# Fitting an antibody to an archaeal DUF4258 protein

How does an antibody grip a surface where an exposed aromatic ring sits among charges of both signs? The ring calls for nonpolar packing, while any charge taken out of water needs a polar partner. This is the problem posed by a helix and its neighbouring strands in a DUF4258 domain-containing protein from Archaea.

Target: MKITFTFHAEERLKKRKLLKEEVIEAIEHPDKTIKKHGSYYYQKNLGRGIIEVVCEKTEKSLNVITIYWL

Starting antibody Fv: VH: EVQLVQSGAEVKKPGASVKVSCKASGYTFTDYIIHWVRQAPGQGLEWIGGINPDDGETYYRRKFQGRVTMTADTSTSTVYMELSSLRSEDTAVYYCARFRDDDDDSGGGLAYWGQGTLVTVSS VL: DVQVTQSPSSLSASVGDRVTITCRSSQSLLNPLGYNGLSWYLHKPGKAPQLLIYDASTRESGVPDRFSGSGSGTDFTLTISSLQPEDFATYYCLQMYHNNMTFGQGTKVEIK

Modelled complex:
Amino acid sequence: MKITFTFHAEERLKKRKLLKEEVIEAIEHPDKTIKKHGSYYYQKNLGRGIIEVVCEKTEKSLNVITIYWL
Amino acid sequence: EVQLVQSGAEVKKPGASVKVSCKASGYTFTDYIIHWVRQAPGQGLEWIGGINPDDGETYYRRKFQGRVTMTADTSTSTVYMELSSLRSEDTAVYYCARFRDDDDDSGGGLAYWGQGTLVTVSS
Amino acid sequence: DVQVTQSPSSLSASVGDRVTITCRSSQSLLNPLGYNGLSWYLHKPGKAPQLLIYDASTRESGVPDRFSGSGSGTDFTLTISSLQPEDFATYYCLQMYHNNMTFGQGTKVEIK
């Protein structure tokens, strides 16, 4: 499954002091996954905090919409 | 104040390449993607692609893949767009642009624009 | 690729007229957080484009309140409630879908 980022998710990574690698880790090995009508919310404890990654899934890709610290 | 200042007008022959610069100031250069948009005479606006200066990742419209190269120089806060194998239909005003400041999760819009660079491709 | 159709291609209007321009996307632009990846721009020859509306309906700072945007999903509208002399320009919608951006073909608003 290809993981892509919206332009705003790309810019949010930097502003929220996150690396793409950390977001990809949260998607691939989440502590918790929530599915809501075609959207996926992946939660992961990074040690320094917990993130939630908001995604939209298509047939060929998972698109990261935004990332929050919880 | 956010400013995007572009290099001057260029005149090129078919088959040549052109490299347009966009110097950014007034914000943290590596925090925002720089996009390129052009308008040919009598035509609408057309997105070409963008570059994330933080990691150098590029996004090209399929139409331009293979002909466009975007680079960023963090030491000068400048992005470059190079278009090769020029044709007469590449005659256009080229703009660099950046998204608005975004403190929420909205999609936003292109709020900051360079002044435009006229590239003329003629025999 | 996501297609976007803007209409009309041109229109003639007088100062004080209400002007309506539409933009239709082949894909829903509504994201999981309830935002639409659709923005509106004003463009005059020799000037850079100016952002008017983002997220379909949110007015950019400094844009007069006669400009409003509406719609969600696939159908979007820009309205100018009372056209002013400085509003004669070409208007574009811009759709943002995943890692791609596509402008509508433009609507030229001309003085009648």

Every structure here, and every verdict on whether a mutation helps, harms or preserves binding, comes from computation rather than measurement. Antibody residues are marked VH or VL and numbered sequentially along each chain; unmarked residues are the target's. Each candidate is compared with its parent, the best design so far.

## VH F99→Y

Problem: What does adding a hydroxyl to this CDR-H3 ring do?

Solution: Predicted affinity is far lower. The phenylalanine packs against F7 and H8, but the mutant cannot be placed reliably on the target, so the cause stays unclear. The parent stands.

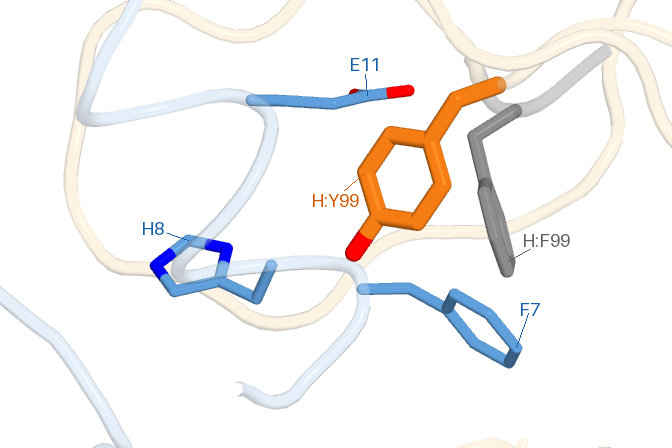
VH F99→Y, with the old side chain gray, the new one orange, and target F7, H8 and E11 blue. These views use one predicted model apiece and draw its polar contacts as dashes; some don't hold up in repeat predictions, and the text doesn't count them.

## VH D102→S

Problem: Can this CDR-H3 position give up its charge?

Solution: Yes, serine is predicted to improve binding and is carried forward. Aspartate makes a salt bridge with R12 and a backbone hydrogen bond to K15. Serine instead hydrogen-bonds to R12 through both backbone and side chain, and VL P32 gains packing against V54. In such an acidic loop, a neutral partner may hold R12 with less repulsion from its neighbours.

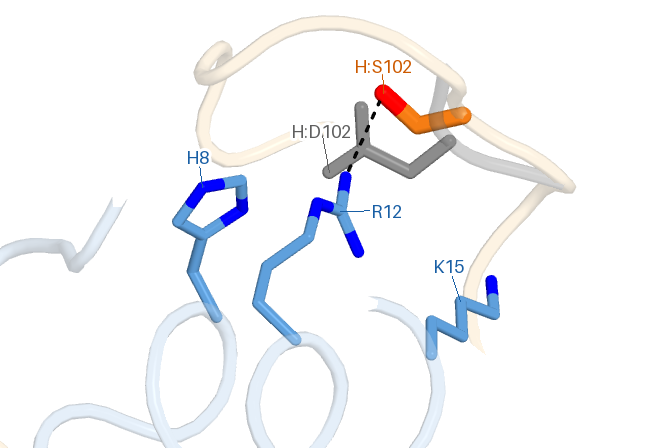
VH D102→S with target H8, R12 and K15.

## VL M96→G

Problem: What follows from removing this CDR-L3 side chain?

Solution: The candidate is less likely to bind, by the model, and is dropped. Methionine has no lasting target contact, whereas glycine's backbone hydrogen-bonds to H8. VL Y97 and VL N99 gain contacts, while VL H98 leaves N63. These changes do not readily explain the decline.

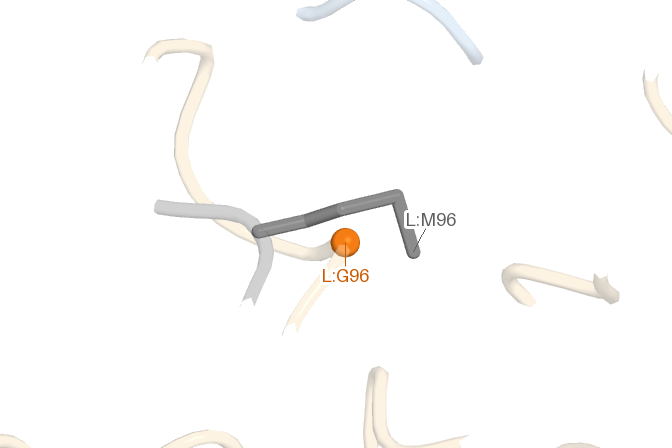
VL M96→G, with no target residue near enough to show.

## VH F99→R

Problem: Does a positive charge serve better than a ring in CDR-H3?

Solution: No, predicted affinity is lower, so phenylalanine stays. Arginine trades packing against F7 for a hydrogen bond to H8 and a salt bridge with E11, lying against both. VH D55 also loses its salt bridge with K20. The new bonds may not repay the cost of burying a charge and leaving F7.

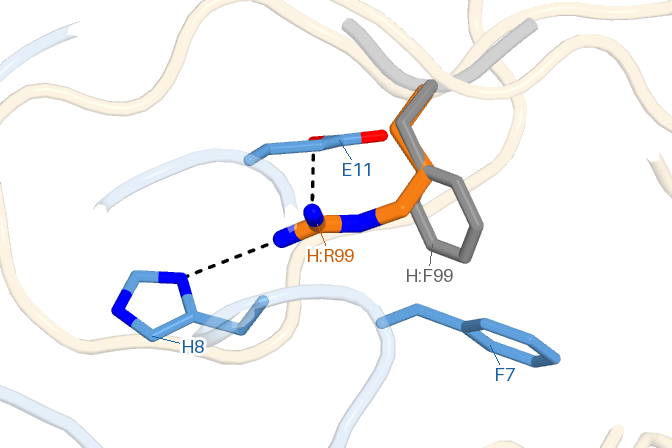
VH F99→R with target F7, H8 and E11.

## VL L33→Y

Problem: How does a larger, aromatic residue fare in CDR-L1?

Solution: It is predicted to impair binding severely and is discarded. Leucine rests against T66 on a target strand; with tyrosine, no dependable complex emerges. Crowding is a plausible but unconfirmed cause.

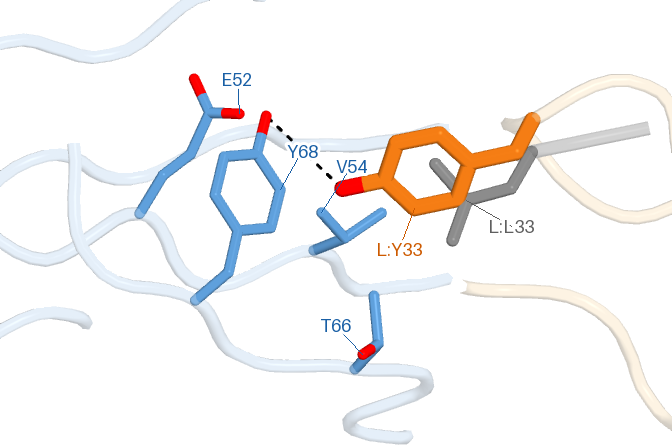
VL L33→Y with target E52, V54, T66 and Y68.

## VH I33→V

Problem: Does one carbon matter in CDR-H1?

Solution: It does: valine is inferior by the score, and isoleucine remains. Both touch F7 and make a backbone hydrogen bond to E11, but only isoleucine packs against E10. That reach seems to outweigh VL N99's new contacts with F5, T6 and F7.

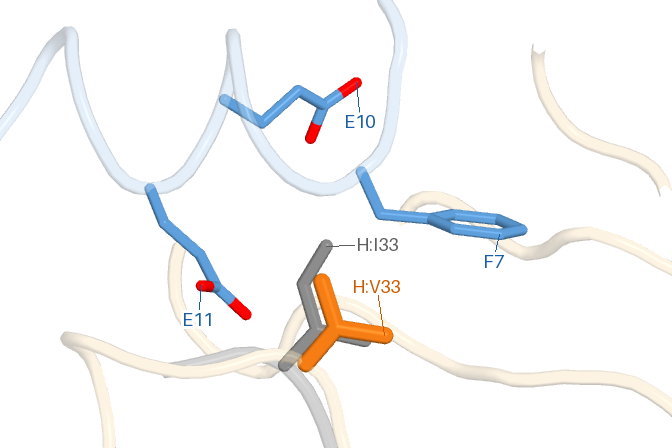
VH I33→V with target F7, E10 and E11.

## VL H98→Q

Problem: What if an amide replaces this CDR-L3 imidazole?

Solution: Predicted affinity is about the same, and the parent is kept. Glutamine preserves packing against N63 and adds a hydrogen bond to S61. Elsewhere VH N52 releases E10 and VH D55 releases K20, perhaps cancelling the gain.

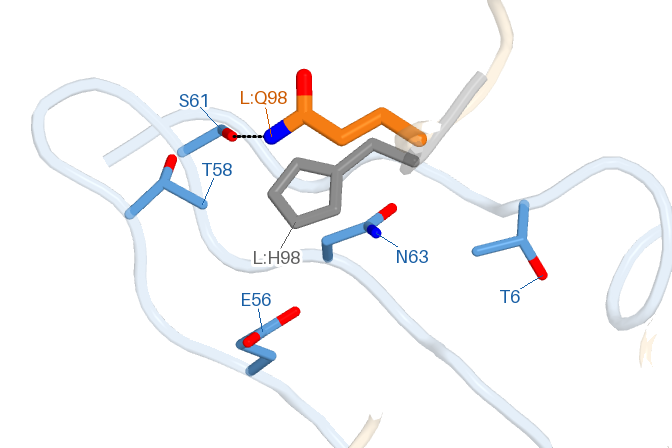
VL H98→Q with target residues including E56, S61 and N63.

## VH Y32→F, VH E57→G and VH S102→D

Problem: What if CDR-H1 loses a hydroxyl, CDR-H2 loses an acid and CDR-H3 regains one?

Solution: Together they are predicted to impair binding, and none is kept. Phenylalanine still touches E11 but loses tyrosine's packing and hydrogen bond with K15. Glycine gives up a salt bridge with K20, along with a repulsive approach to E10. Aspartate restores the R12 salt bridge in place of serine's hydrogen bonds. That reversal undoes an earlier gain and probably contributes; the other effects cannot be separated.

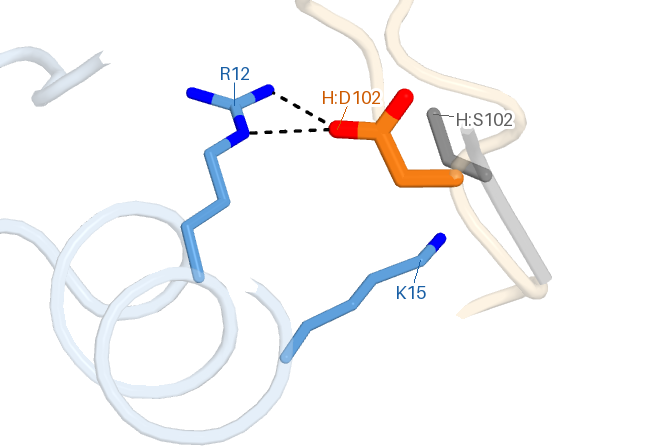
VH S102→D with target R12 and K15.

## VH Y32→Q

Problem: Can a flexible polar chain replace this CDR-H1 ring?

Solution: No, the candidate is far less likely to bind, by the model. Tyrosine lies against E11 and K15 and hydrogen-bonds to the latter. Glutamine only grazes E11, and VH I33 loses its packing against E10. The broad ring probably supports the carbon stems of these charged residues, and it stays.

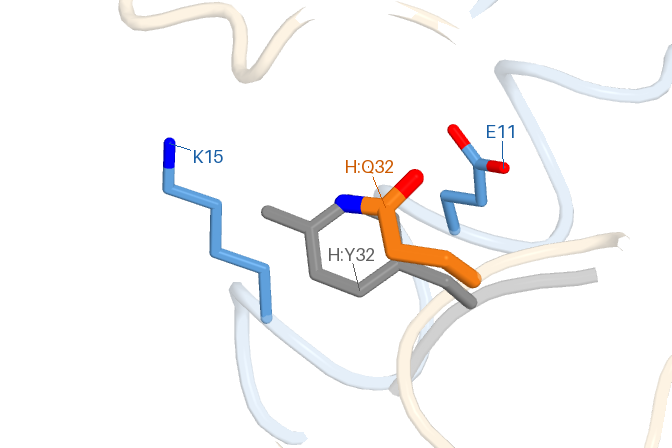
VH Y32→Q with target E11 and K15.

## VH E57→K and VL L30→V

Problem: What comes of reversing a CDR-H2 charge while shortening a CDR-L1 side chain?

Solution: Predicted affinity is higher, and this becomes the parent. Lysine removes the repulsion with E10 but puts a like charge beside K20, glutamate's salt-bridge partner. Valine brushes E56, where leucine has no stable contact, and VL N99 engages F5, T6 and F7. Relief near E10 may help, but neither mutation is tested alone.

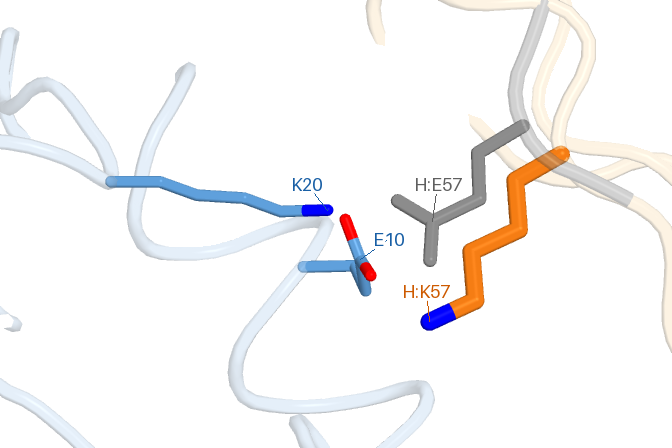
VH E57→K with target E10 and K20.

## VH D55→Y and VH Y59→L

Problem: Can CDR-H2 gain a ring at one position and surrender one at another?

Solution: The pair is greatly inferior by the score and is dropped. In the parent, VH D55 pairs with K20 despite lying near E10, while VH Y59 packs against F7 and hydrogen-bonds to E10. The mutant has no trustworthy binding geometry, and either mutation could be responsible.

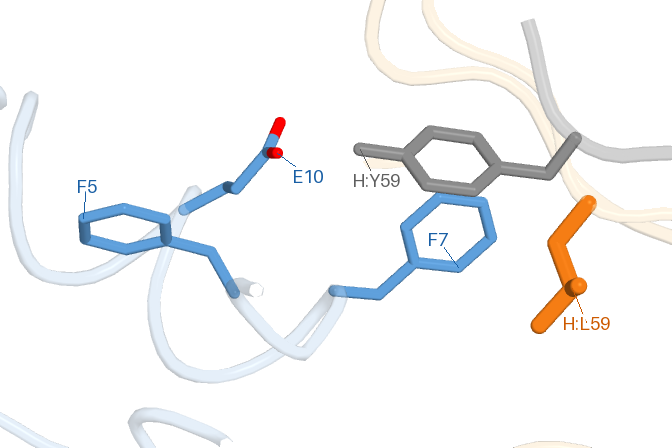
VH Y59→L with target F5, F7 and E10.

## VL H98→S

Problem: How does a small polar residue do at this CDR-L3 position?

Solution: Predicted binding is essentially unchanged, so the parent stands. Histidine now only skims F7, E56, T58 and N63. Serine just brushes F7, while VL Y97 gains a hydrogen bond to E56. Like the glutamine result, this suggests a tolerant position.

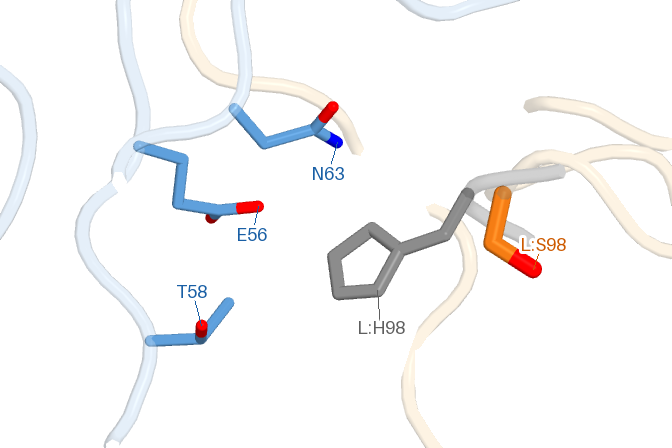
VL H98→S with target E56, T58 and N63.

## VH F99→Y

Problem: What does this CDR-H3 hydroxyl do in the present parent?

Solution: The candidate is about level by the score and is not adopted. Tyrosine gives up phenylalanine's packing against F7 and lightly touches E11. Meanwhile VL M96 meets F7 and VH D31 meets K14, possibly compensating. The earlier heavy penalty apparently depends on the surrounding sequence.

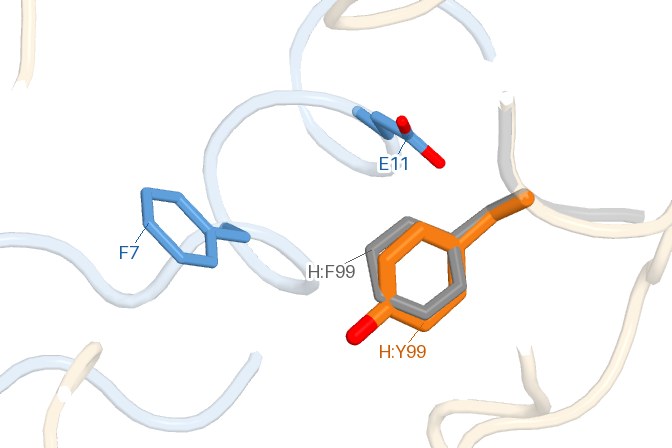
VH F99→Y with target F7 and E11.

## VH F99→Y, VH G108→N and VL H98→S

Problem: What if those two mutations are combined with a new asparagine in CDR-H3?

Solution: The trio is predicted to improve binding and is carried forward. Tyrosine now packs against E11 as well as F7. Asparagine grazes H8 and R12, where glycine has no persistent contact, and serine loses histidine's faint contacts. Elsewhere VH S102 hydrogen-bonds to R12, VH D103 pairs with K15 and VH D31 touches K14. CDR-H3 may sit better on the helix, but asparagine is never tested alone, so the credit belongs to the combination.

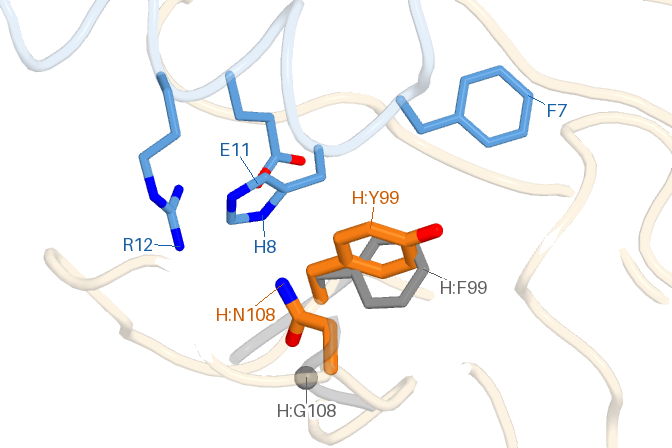
VH F99→Y and VH G108→N with target F7, H8, E11 and R12.

## VL M96→G

Problem: How does this parent respond to losing the CDR-L3 methionine?

Solution: Predicted affinity is higher, and glycine is adopted. Neither residue holds the target directly. VH D31 switches from packing to a salt bridge with K14, VH D105 packs against H8 and VL Y97 against E56, while VL L33 leaves V54 and VL N99 leaves F5. The effect seems indirect, perhaps a loop adjustment that suits this parent but not the earlier one.

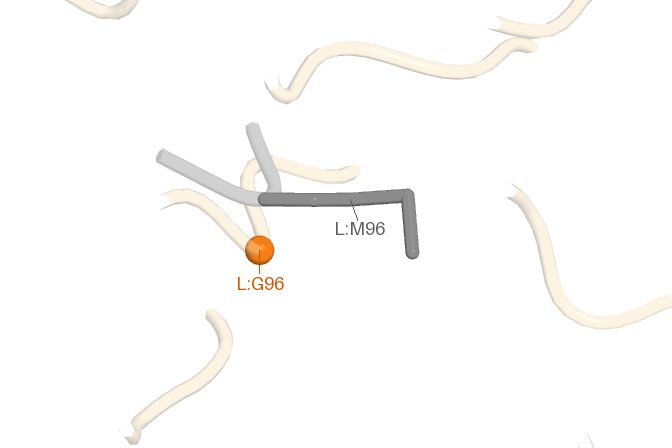
VL M96→G, with no target residue within drawing range.

## VH Y99→K

Problem: Can lysine take over from this CDR-H3 ring?

Solution: No, predicted affinity is much lower, and tyrosine stays. Packing against F7 and E11 gives way to a hydrogen bond to H8 and a salt bridge with E11. R12 gains other CDR-H3 contacts but loses a hydrogen bond from VH S102, and VH D31 releases K14 and K15. As with arginine, charge pairing seems a poor substitute for a ring.

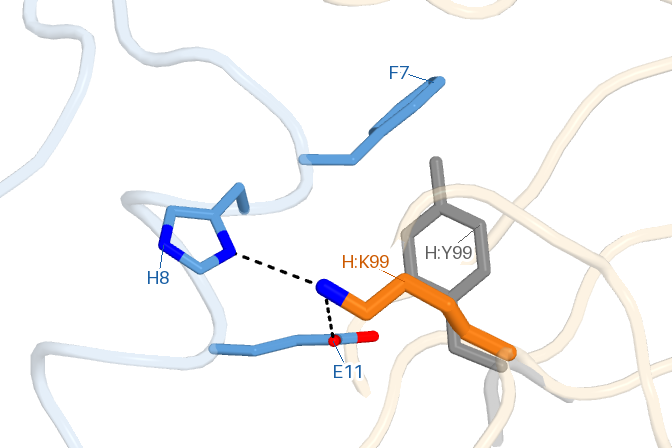
VH Y99→K with target F7, H8 and E11.

## What this target wants

The best design carries VH E57→K, F99→Y, D102→S and G108→N, with VL L30→V, M96→G and H98→S. Its interface is modelled with confidence, and its predicted affinity is far higher than the starting design's.

Final design: VH: EVQLVQSGAEVKKPGASVKVSCKASGYTFTDYIIHWVRQAPGQGLEWIGGINPDDGKTYYRRKFQGRVTMTADTSTSTVYMELSSLRSEDTAVYYCARYRDSDDDSGNGLAYWGQGTLVTVSS VL: DVQVTQSPSSLSASVGDRVTITCRSSQSLVNPLGYNGLSWYLHKPGKAPQLLIYDASTRESGVPDRFSGSGSGTDFTLTISSLQPEDFATYYCLQGYSNNMTFGQGTKVEIK

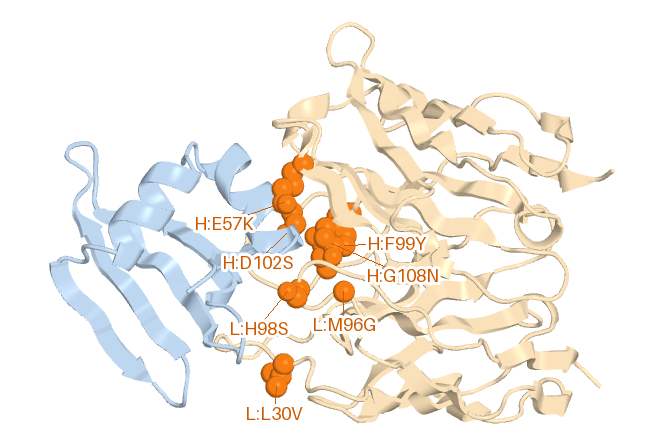
The final complex, with the target pale blue, the antibody pale orange and the mutated side chains as orange spheres.

The predictions favor enclosing F7 with aromatic and aliphatic side chains, including VH I33, VH W47, VH Y59 and VL M101. They prefer isoleucine's reach at VH 33, tyrosine at VH 32 against E11 and K15, and a ring at VH 99. Around this core, VH D31, D55, D103 and D105 meet the target's K14, K20, K15 and R16 respectively, while neutral serine at VH 102 suits R12. VL N31 and VL P32 cover the strands, and VL 98 accepts several polar residues.

The predictions disfavor a positive charge at VH 99, tyrosine at VL 33, and exchanging VH D55 and VH Y59 together for tyrosine and leucine. They favor preserving packing over adding salt bridges, and judging mutations such as VH F99→Y and VL M96→G afresh in each parent.